Antibody substitutions at an acidic site on a regulator of ribonuclease activity B domain

An acidic surface asks a binder to replace the water around its carboxylates with other polar partners, while also covering the nonpolar patches between them. That is the problem at this site on a regulator of ribonuclease activity B domain-containing protein from Gammaproteobacteria, where aspartates and glutamates lie among valines and aromatic rings across helices, strands and loops.

The target sequence, possibly a single domain of the protein: MNFPDDTDGDVLRSLDESGFDFSKPTTIDFNIDFVSWPPHPDAISKLKEFAGAVEIYEPDEEYSGYVLFNIHQILSYELVIDTQENVTTLMAEYGGVCESWGVFS

The starting binder, an antibody Fv: VH: QVQLVQSGAEVKKPGASVKVSCKAFGYTFADYSIHWVRQAPGQGLEWVGWISYRAGLTKYAQKFQGRVTMTRDTSISTAYMELSRLRSDDTAVYYCARAGYLQFVYFLDVWGQGTMVTVSS VL: DIQMTQSPSSVSASVGDRVTIACRASQDIGNGVNWYQQRPGKAPQLLIYAASFLQSGVPSRFSGSGSGTDFTLTINSLQPEDFATYYCQQASGRPPTFGGGTKLEIK

In silico complex, binder last:
Amino acid sequence: MNFPDDTDGDVLRSLDESGFDFSKPTTIDFNIDFVSWPPHPDAISKLKEFAGAVEIYEPDEEYSGYVLFNIHQILSYELVIDTQENVTTLMAEYGGVCESWGVFS
Amino acid sequence: QVQLVQSGAEVKKPGASVKVSCKAFGYTFADYSIHWVRQAPGQGLEWVGWISYRAGLTKYAQKFQGRVTMTRDTSISTAYMELSRLRSDDTAVYYCARAGYLQFVYFLDVWGQGTMVTVSS
Amino acid sequence: DIQMTQSPSSVSASVGDRVTIACRASQDIGNGVNWYQQRPGKAPQLLIYAASFLQSGVPSRFSGSGSGTDFTLTINSLQPEDFATYYCQQASGRPPTFGGGTKLEIK
């Protein structure tokens, strides 16, 4: 498969080279980082409206806090770009950014 | 070819600031995050911080909080690291590096040549 | 921060030898480890990412393995250009940390 030369395209290319099956729906996890912790409660409510459920991972001495959601769809470049852009736009007023994703957890 | 080219060596006195530049060639700068890593003479590698590609989110190592600022100008494909209130133990080679990514793992796949910053009275 | 304990700190070996370098994380990091080579006076170069993936252009004599807390870098059939310092790095989306380095010297 032919993917763009960018961060997201590189991930998709690596998955293709490892034999990932793009023909079937899969669970796609998305990570949201925030400039400050905890995120505003309205941010969490809006994410739940968008994704149904979210997982909140509190910070500790070793890790920054973050929020995770998933979708179950056919993985594609357009899907991951649109999802990251839409969620980043939705979270902008709360200092949230969606810039990473993966296909298992 | 994909390359990061850094500004030249700097000699500074304690208390001064330094701003190191990192210009990208051969790829779309705005599509990849930039990390900064330093290495004191004869020592190992120490992460300083990063600036993310999409929104320009910055995160800094705890020991540099309040002294470091990382910025970028995507119109000229250039990242910057500014370190203030310099001390003699800030003497190091400072590297910029482009981050690749695979399923929540970030890796530094392209490195600049390094910028020596010497802090001496 | 996650501590990365790298061993040995130095190793002497001959061309053609098999060398193994170990890295241990202070807590489970999945496959979130990278390996870098640094030749004297040069910038580091990526060898292995996400524990076991070989960077483009890196010779197949380099390999990485492990998961969780214990990781290894292996060089099969050491070549003259492989005498360098090797660093592991924790990079599971948190502030990354580097191991202390392993200097590989010619015997």

All structures here are models, and every statement about binding comes from a computed assessment of the interface rather than a measurement. HC and LC mark the antibody's heavy and light chains, and residues without either label belong to the target. Numbering runs sequentially along each chain. Each design is made from and compared with the parent, meaning the best design so far.

Design 1. HC F104→T ranks far worse than the starting parent. In CDR-H3, the phenylalanine lies against target D29 and N31 on a strand and S100, W101 and G102 in a loop. With threonine, the model finds no reliable bound arrangement. A short, branched side chain probably cannot span these two parts of the target as the flat ring does.

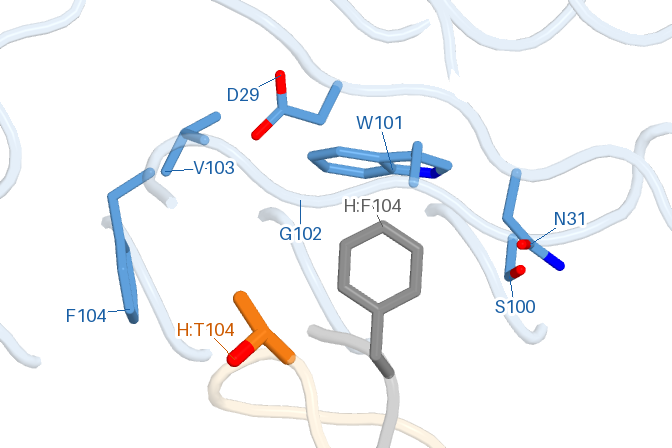
HC F104→T overlaid on the parent's pose, with the old side chain gray, the new one orange and target residues, including D29, N31 and W101, blue. Only one of the repeated predictions is pictured each time, with dashes for its possible hydrogen bonds; the description keeps to bonds found in a majority of the models.

Design 2. LC R94→W is predicted to bind much worse. The parent's arginine, in CDR-L3, rests against target Y63, and the variant cannot be placed on the target with confidence. Tryptophan can in principle pack against tyrosine, but it is rigid and uncharged, and may suit this acidic neighborhood less well than a flexible cation.

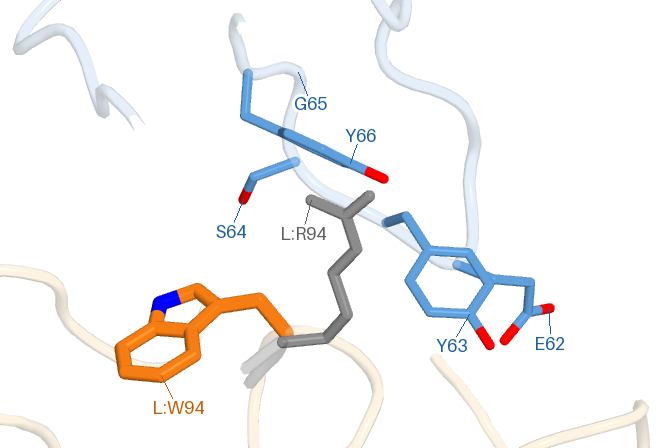
LC R94→W overlaid on the parent's pose, near target E62, Y63 and Y66.

Design 3. With HC Y32→A, predicted binding is much weaker. This CDR-H1 tyrosine touches target D6, T7 and D10, and hydrogen-bonds to D10 and the backbone of D6. The alanine variant has no dependable pose. Ring and hydroxyl disappear together, so the cost could come from packing, hydrogen bonding or both.

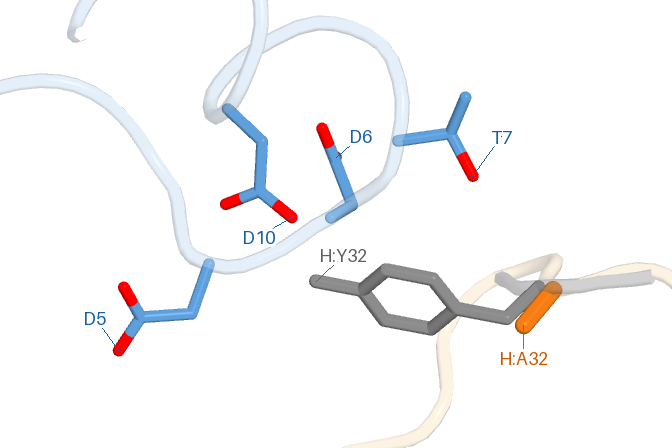
HC Y32→A overlaid on the parent's pose, beside target D5, D6, T7 and D10.

Design 4. LC R94→H comes out far behind in the prediction. Again the arginine that meets target Y63 is removed, and again the placement of the antibody becomes uncertain. Histidine is smaller than tryptophan, so excess bulk is unlikely to explain both results. Arginine's reach or positive charge is a more plausible requirement, since histidine is shorter and mostly neutral at physiological pH.

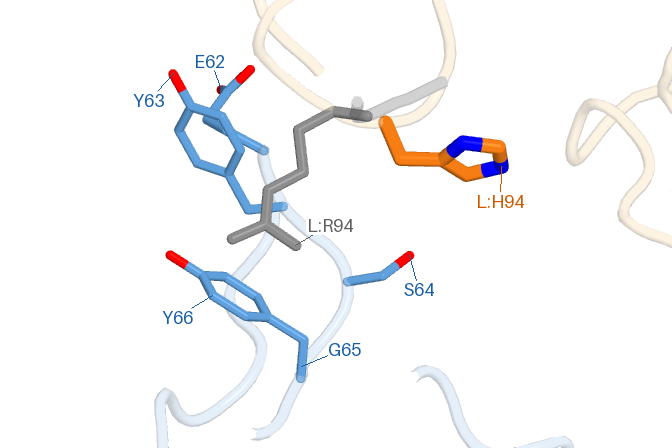
LC R94→H superimposed on the parent's pose, with target E62 through Y66.

Design 5. HC F104→Q ranks much worse. No trustworthy complex emerges to show what replaces the ring's contacts with the target's strand and loop. Glutamine reaches farther than threonine and offers an amide for hydrogen bonding, which suggests that length and polarity cannot stand in for a broad nonpolar face.

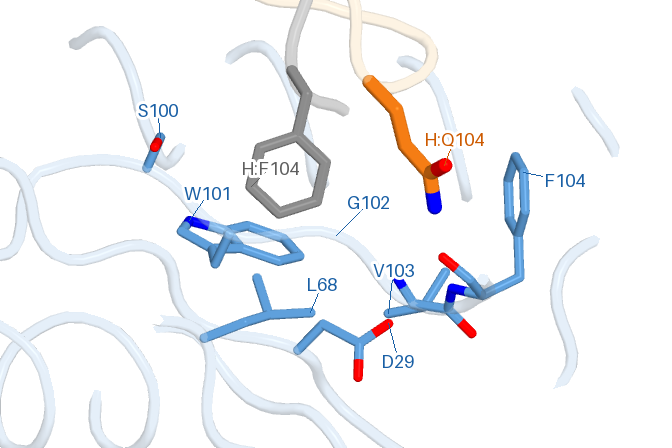
HC F104→Q overlaid on the parent's pose, near target D29, L68 and S100 through F104.

Design 6. Predicted binding is far weaker for HC S52→K. The CDR-H2 serine hydrogen-bonds to target E99, whereas the lysine variant yields no convincing bound structure. A positive charge beside glutamate looks attractive on paper. However, a serine already within bonding distance may leave too little room for a side chain as long as lysine.

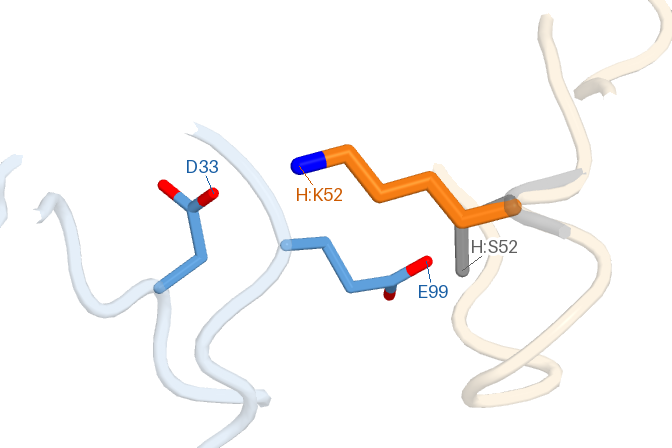
HC S52→K overlaid on the parent's pose, with target D33 and E99.

Design 7. HC F104→S falls far behind the parent in the prediction. The ring that covers target D29, N31 and S100 through G102 gives way to a small hydroxyl side chain, and the binding geometry is left unresolved. Threonine, glutamine and serine all point to a need for a large hydrophobic group, although they do not establish that it must be aromatic.

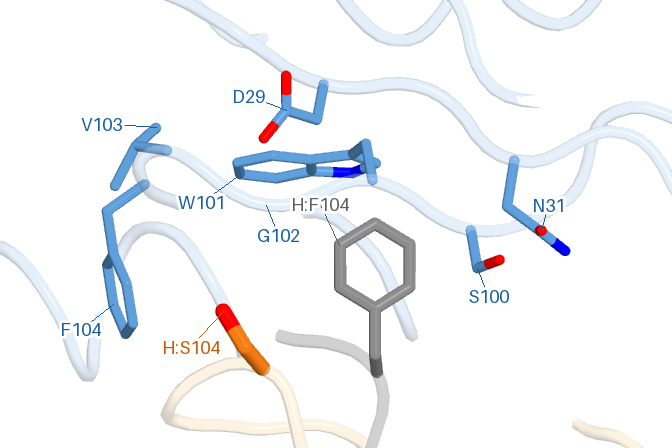
HC F104→S superimposed on the parent's pose, near target D29, N31 and S100 through F104.

Design 8. HC Q103→S ranks about level with the parent and is not kept. The CDR-H3 glutamine lies against target G102 and V103, while serine hydrogen-bonds to the V103 backbone and touches target F104. Elsewhere, HC L57 reaches V97, and HC Y101 trades its bond to the W101 backbone for bonds to D8 and the W101 side chain. These changes appear to bring no net benefit.

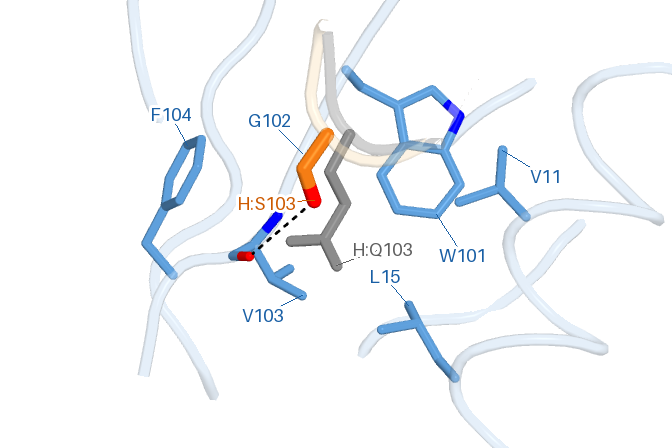
HC Q103→S with target V11, L15 and W101 through F104.

Design 9. HC Q103→N comes out far ahead in the prediction and becomes the parent. In place of glutamine's packing on target G102 and V103, asparagine bonds to the V103 backbone and contacts target F104. LC P95 also gains contact with E62. Serine makes the same local contacts without the benefit, so their presence alone does not explain the result. Asparagine's amide may meet the backbone with better geometry.

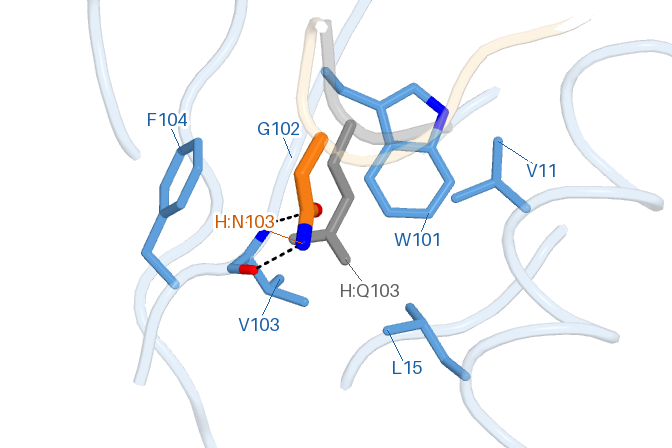
HC Q103→N with target V11, L15 and W101 through F104.

Design 10. HC G100→A is predicted to bind far worse than the new parent. This CDR-H3 glycine has no persistent contact with the target, yet the alanine variant cannot be positioned reliably. Direct contacts offer no explanation. Glycine permits backbone angles and tight packing that alanine disfavors, and the loop may depend on either.

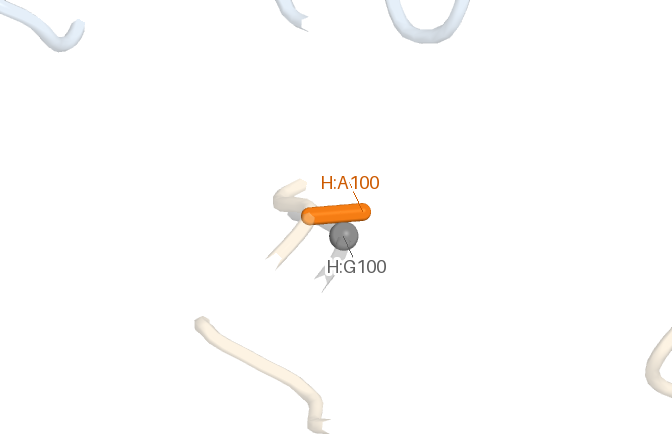
HC G100→A, with no target residue close enough to be drawn.

Design 11. HC A99→G ranks better and is carried forward. Neither residue at this CDR-H3 position holds a steady contact with the target. Farther along the loop, HC L102 now meets S14 on a target helix, while LC D1 and LC P95 lose contact with E62. The effect seems indirect: removing a methyl group at the loop's base may let it settle differently.

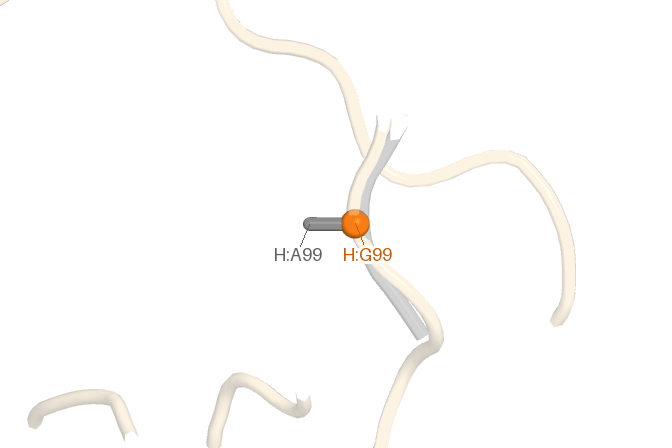
HC A99→G, with no target residue near enough to show.

Design 12. For HC R54→Y, predicted binding is much weaker. The CDR-H2 arginine forms a salt bridge with target D8, packs against E99 and uses its backbone to hydrogen-bond to E99. Tyrosine preserves the E99 interactions and adds contact with E85, but loses the salt bridge. The missing positive charge is the likely cause among so many carboxylates.

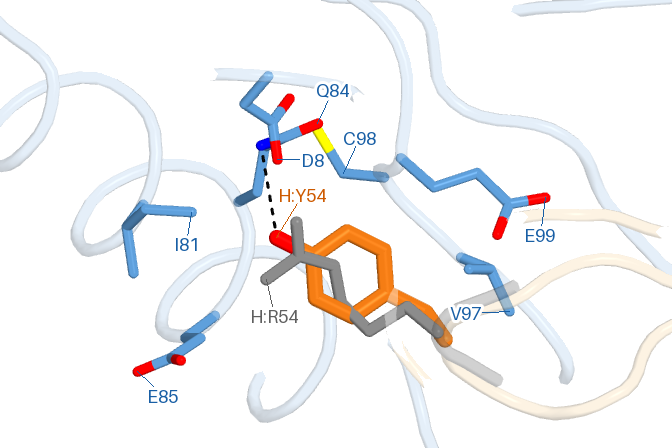
HC R54→Y among target residues including D8, Q84, E85 and E99.

Design 13. LC A91→G is predicted to bind better, and this design becomes the parent. The CDR-L3 position has no lasting target contact before or after. The differences appear on the other chain: the HC Y53 backbone bonds to target E99, HC L57 touches F34 and HC F104 touches F30, while a bond between the backbones of HC D31 and target T7 is lost. A small adjustment in how the two chains sit together could account for this.

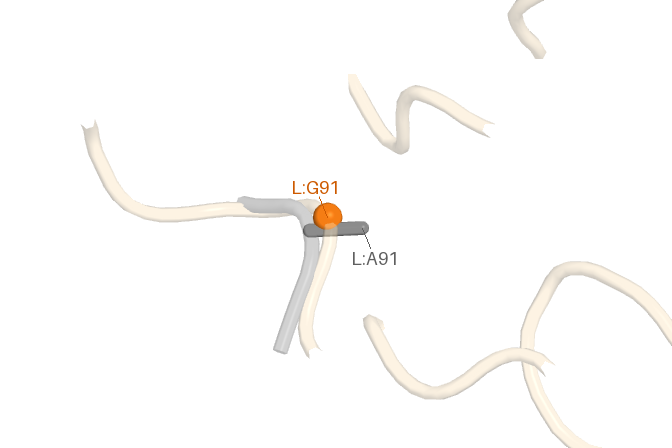
LC A91→G, with no target residue close enough to appear.

Design 14. HC R54→Y, now made in the parent carrying LC G91, ranks worse. Here arginine pairs with target D8, contacts Q84 and E99, and keeps its backbone bond to E99. Tyrosine instead lies against T88 and V97, while HC Y53 loses contact with T7 and HC L57 with F34. The penalty is smaller than in design 12, but both designs lose the D8 salt bridge, which supports a role for charge.

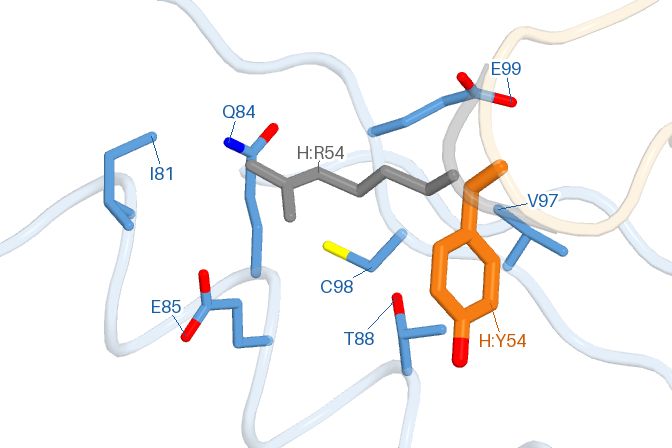
HC R54→Y among target residues including Q84, T88, V97 and E99.

Design 15. HC N103→V comes out far behind in the prediction. Valine touches target V103 and F104, but its side chain cannot make asparagine's hydrogen bond to the V103 backbone. Read alongside glutamine and serine, this suggests that the position needs both a hydrogen-bonding group and a suitable length. Valine's branching may also strain the loop.

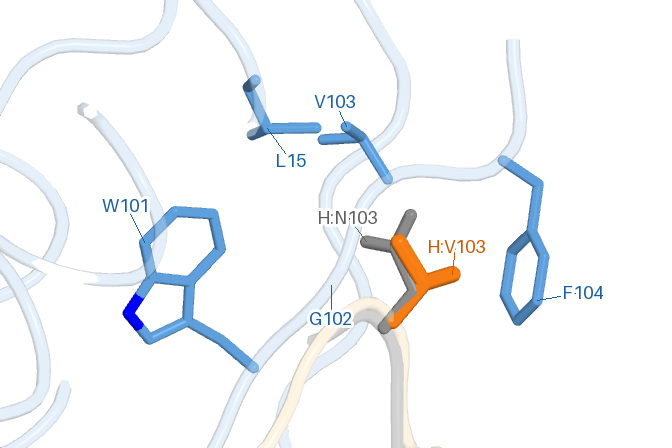
HC N103→V with target L15 and W101 through F104.

Design 16. HC W50→G leaves predicted binding essentially unchanged, and the parent stays. The CDR-H2 tryptophan only grazes target D33 and E99, and glycine makes no consistent contact. A backbone bond to E99 passes from HC Y53 to HC A55, and HC L57 loses F34 and V35. Meanwhile, HC D31 regains its bond to the T7 backbone and HC Y32 reaches D5. These gains and losses may roughly cancel.

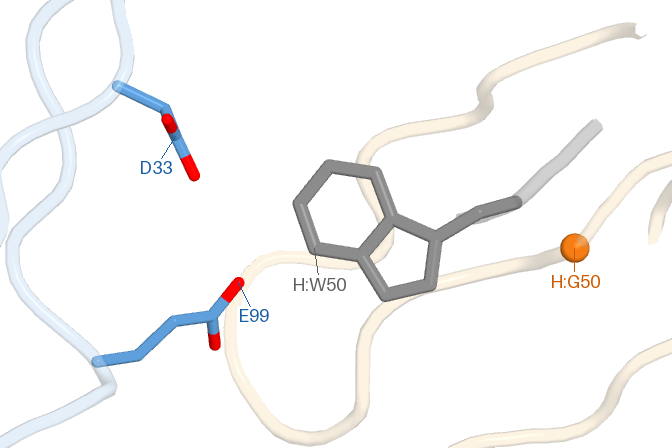
HC W50→G with target D33 and E99.

The best of the series is design 13, which carries HC A99→G + HC Q103→N + LC A91→G. It ranks far better than the start, and its interface is predicted with confidence.

Its sequence: VH: QVQLVQSGAEVKKPGASVKVSCKAFGYTFADYSIHWVRQAPGQGLEWVGWISYRAGLTKYAQKFQGRVTMTRDTSISTAYMELSRLRSDDTAVYYCARGGYLNFVYFLDVWGQGTMVTVSS VL: DIQMTQSPSSVSASVGDRVTIACRASQDIGNGVNWYQQRPGKAPQLLIYAASFLQSGVPSRFSGSGSGTDFTLTINSLQPEDFATYYCQQGSGRPPTFGGGTKLEIK

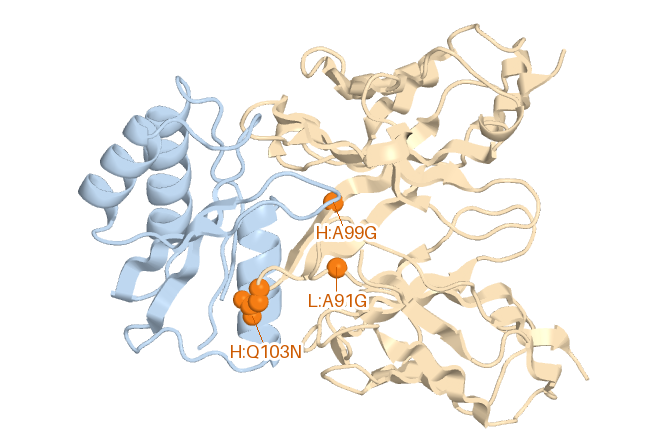
The whole final complex, with the target pale blue, the binder pale orange and the substituted positions HC G99, HC N103 and LC G91 as orange spheres.

The predictions favor a binder that combines aromatic packing with well-placed polar groups. In CDR-H3, that means a large hydrophobic side chain at HC 104, where phenylalanine bridges the target's D29 to N31 strand and the loop around W101, and asparagine at HC 103 to bond with the V103 backbone. In CDR-H1, tyrosine at HC 32 supplies both packing and a hydrogen bond to D10. HC Y53 and HC Y101 also sit in the modelled interface, although no substitution tests them.

For the target's acidic groups, the predictions favor arginine at HC 54, paired with D8, and at LC 94, which in the final model pairs with D33, bonds to N31 and rests against Y66. Behind the contact surface, they prefer glycine to alanine at HC 99, HC 100 and LC 91, probably because of how the loops fit together.

The changes to avoid, on these predictions, are polar replacements for HC F104, truncation of HC Y32, neutral rings in place of either arginine, and valine at HC 103. Positive charge also appears to help only where it fits: at HC 52, beside target E99, a small serine is strongly favored over lysine.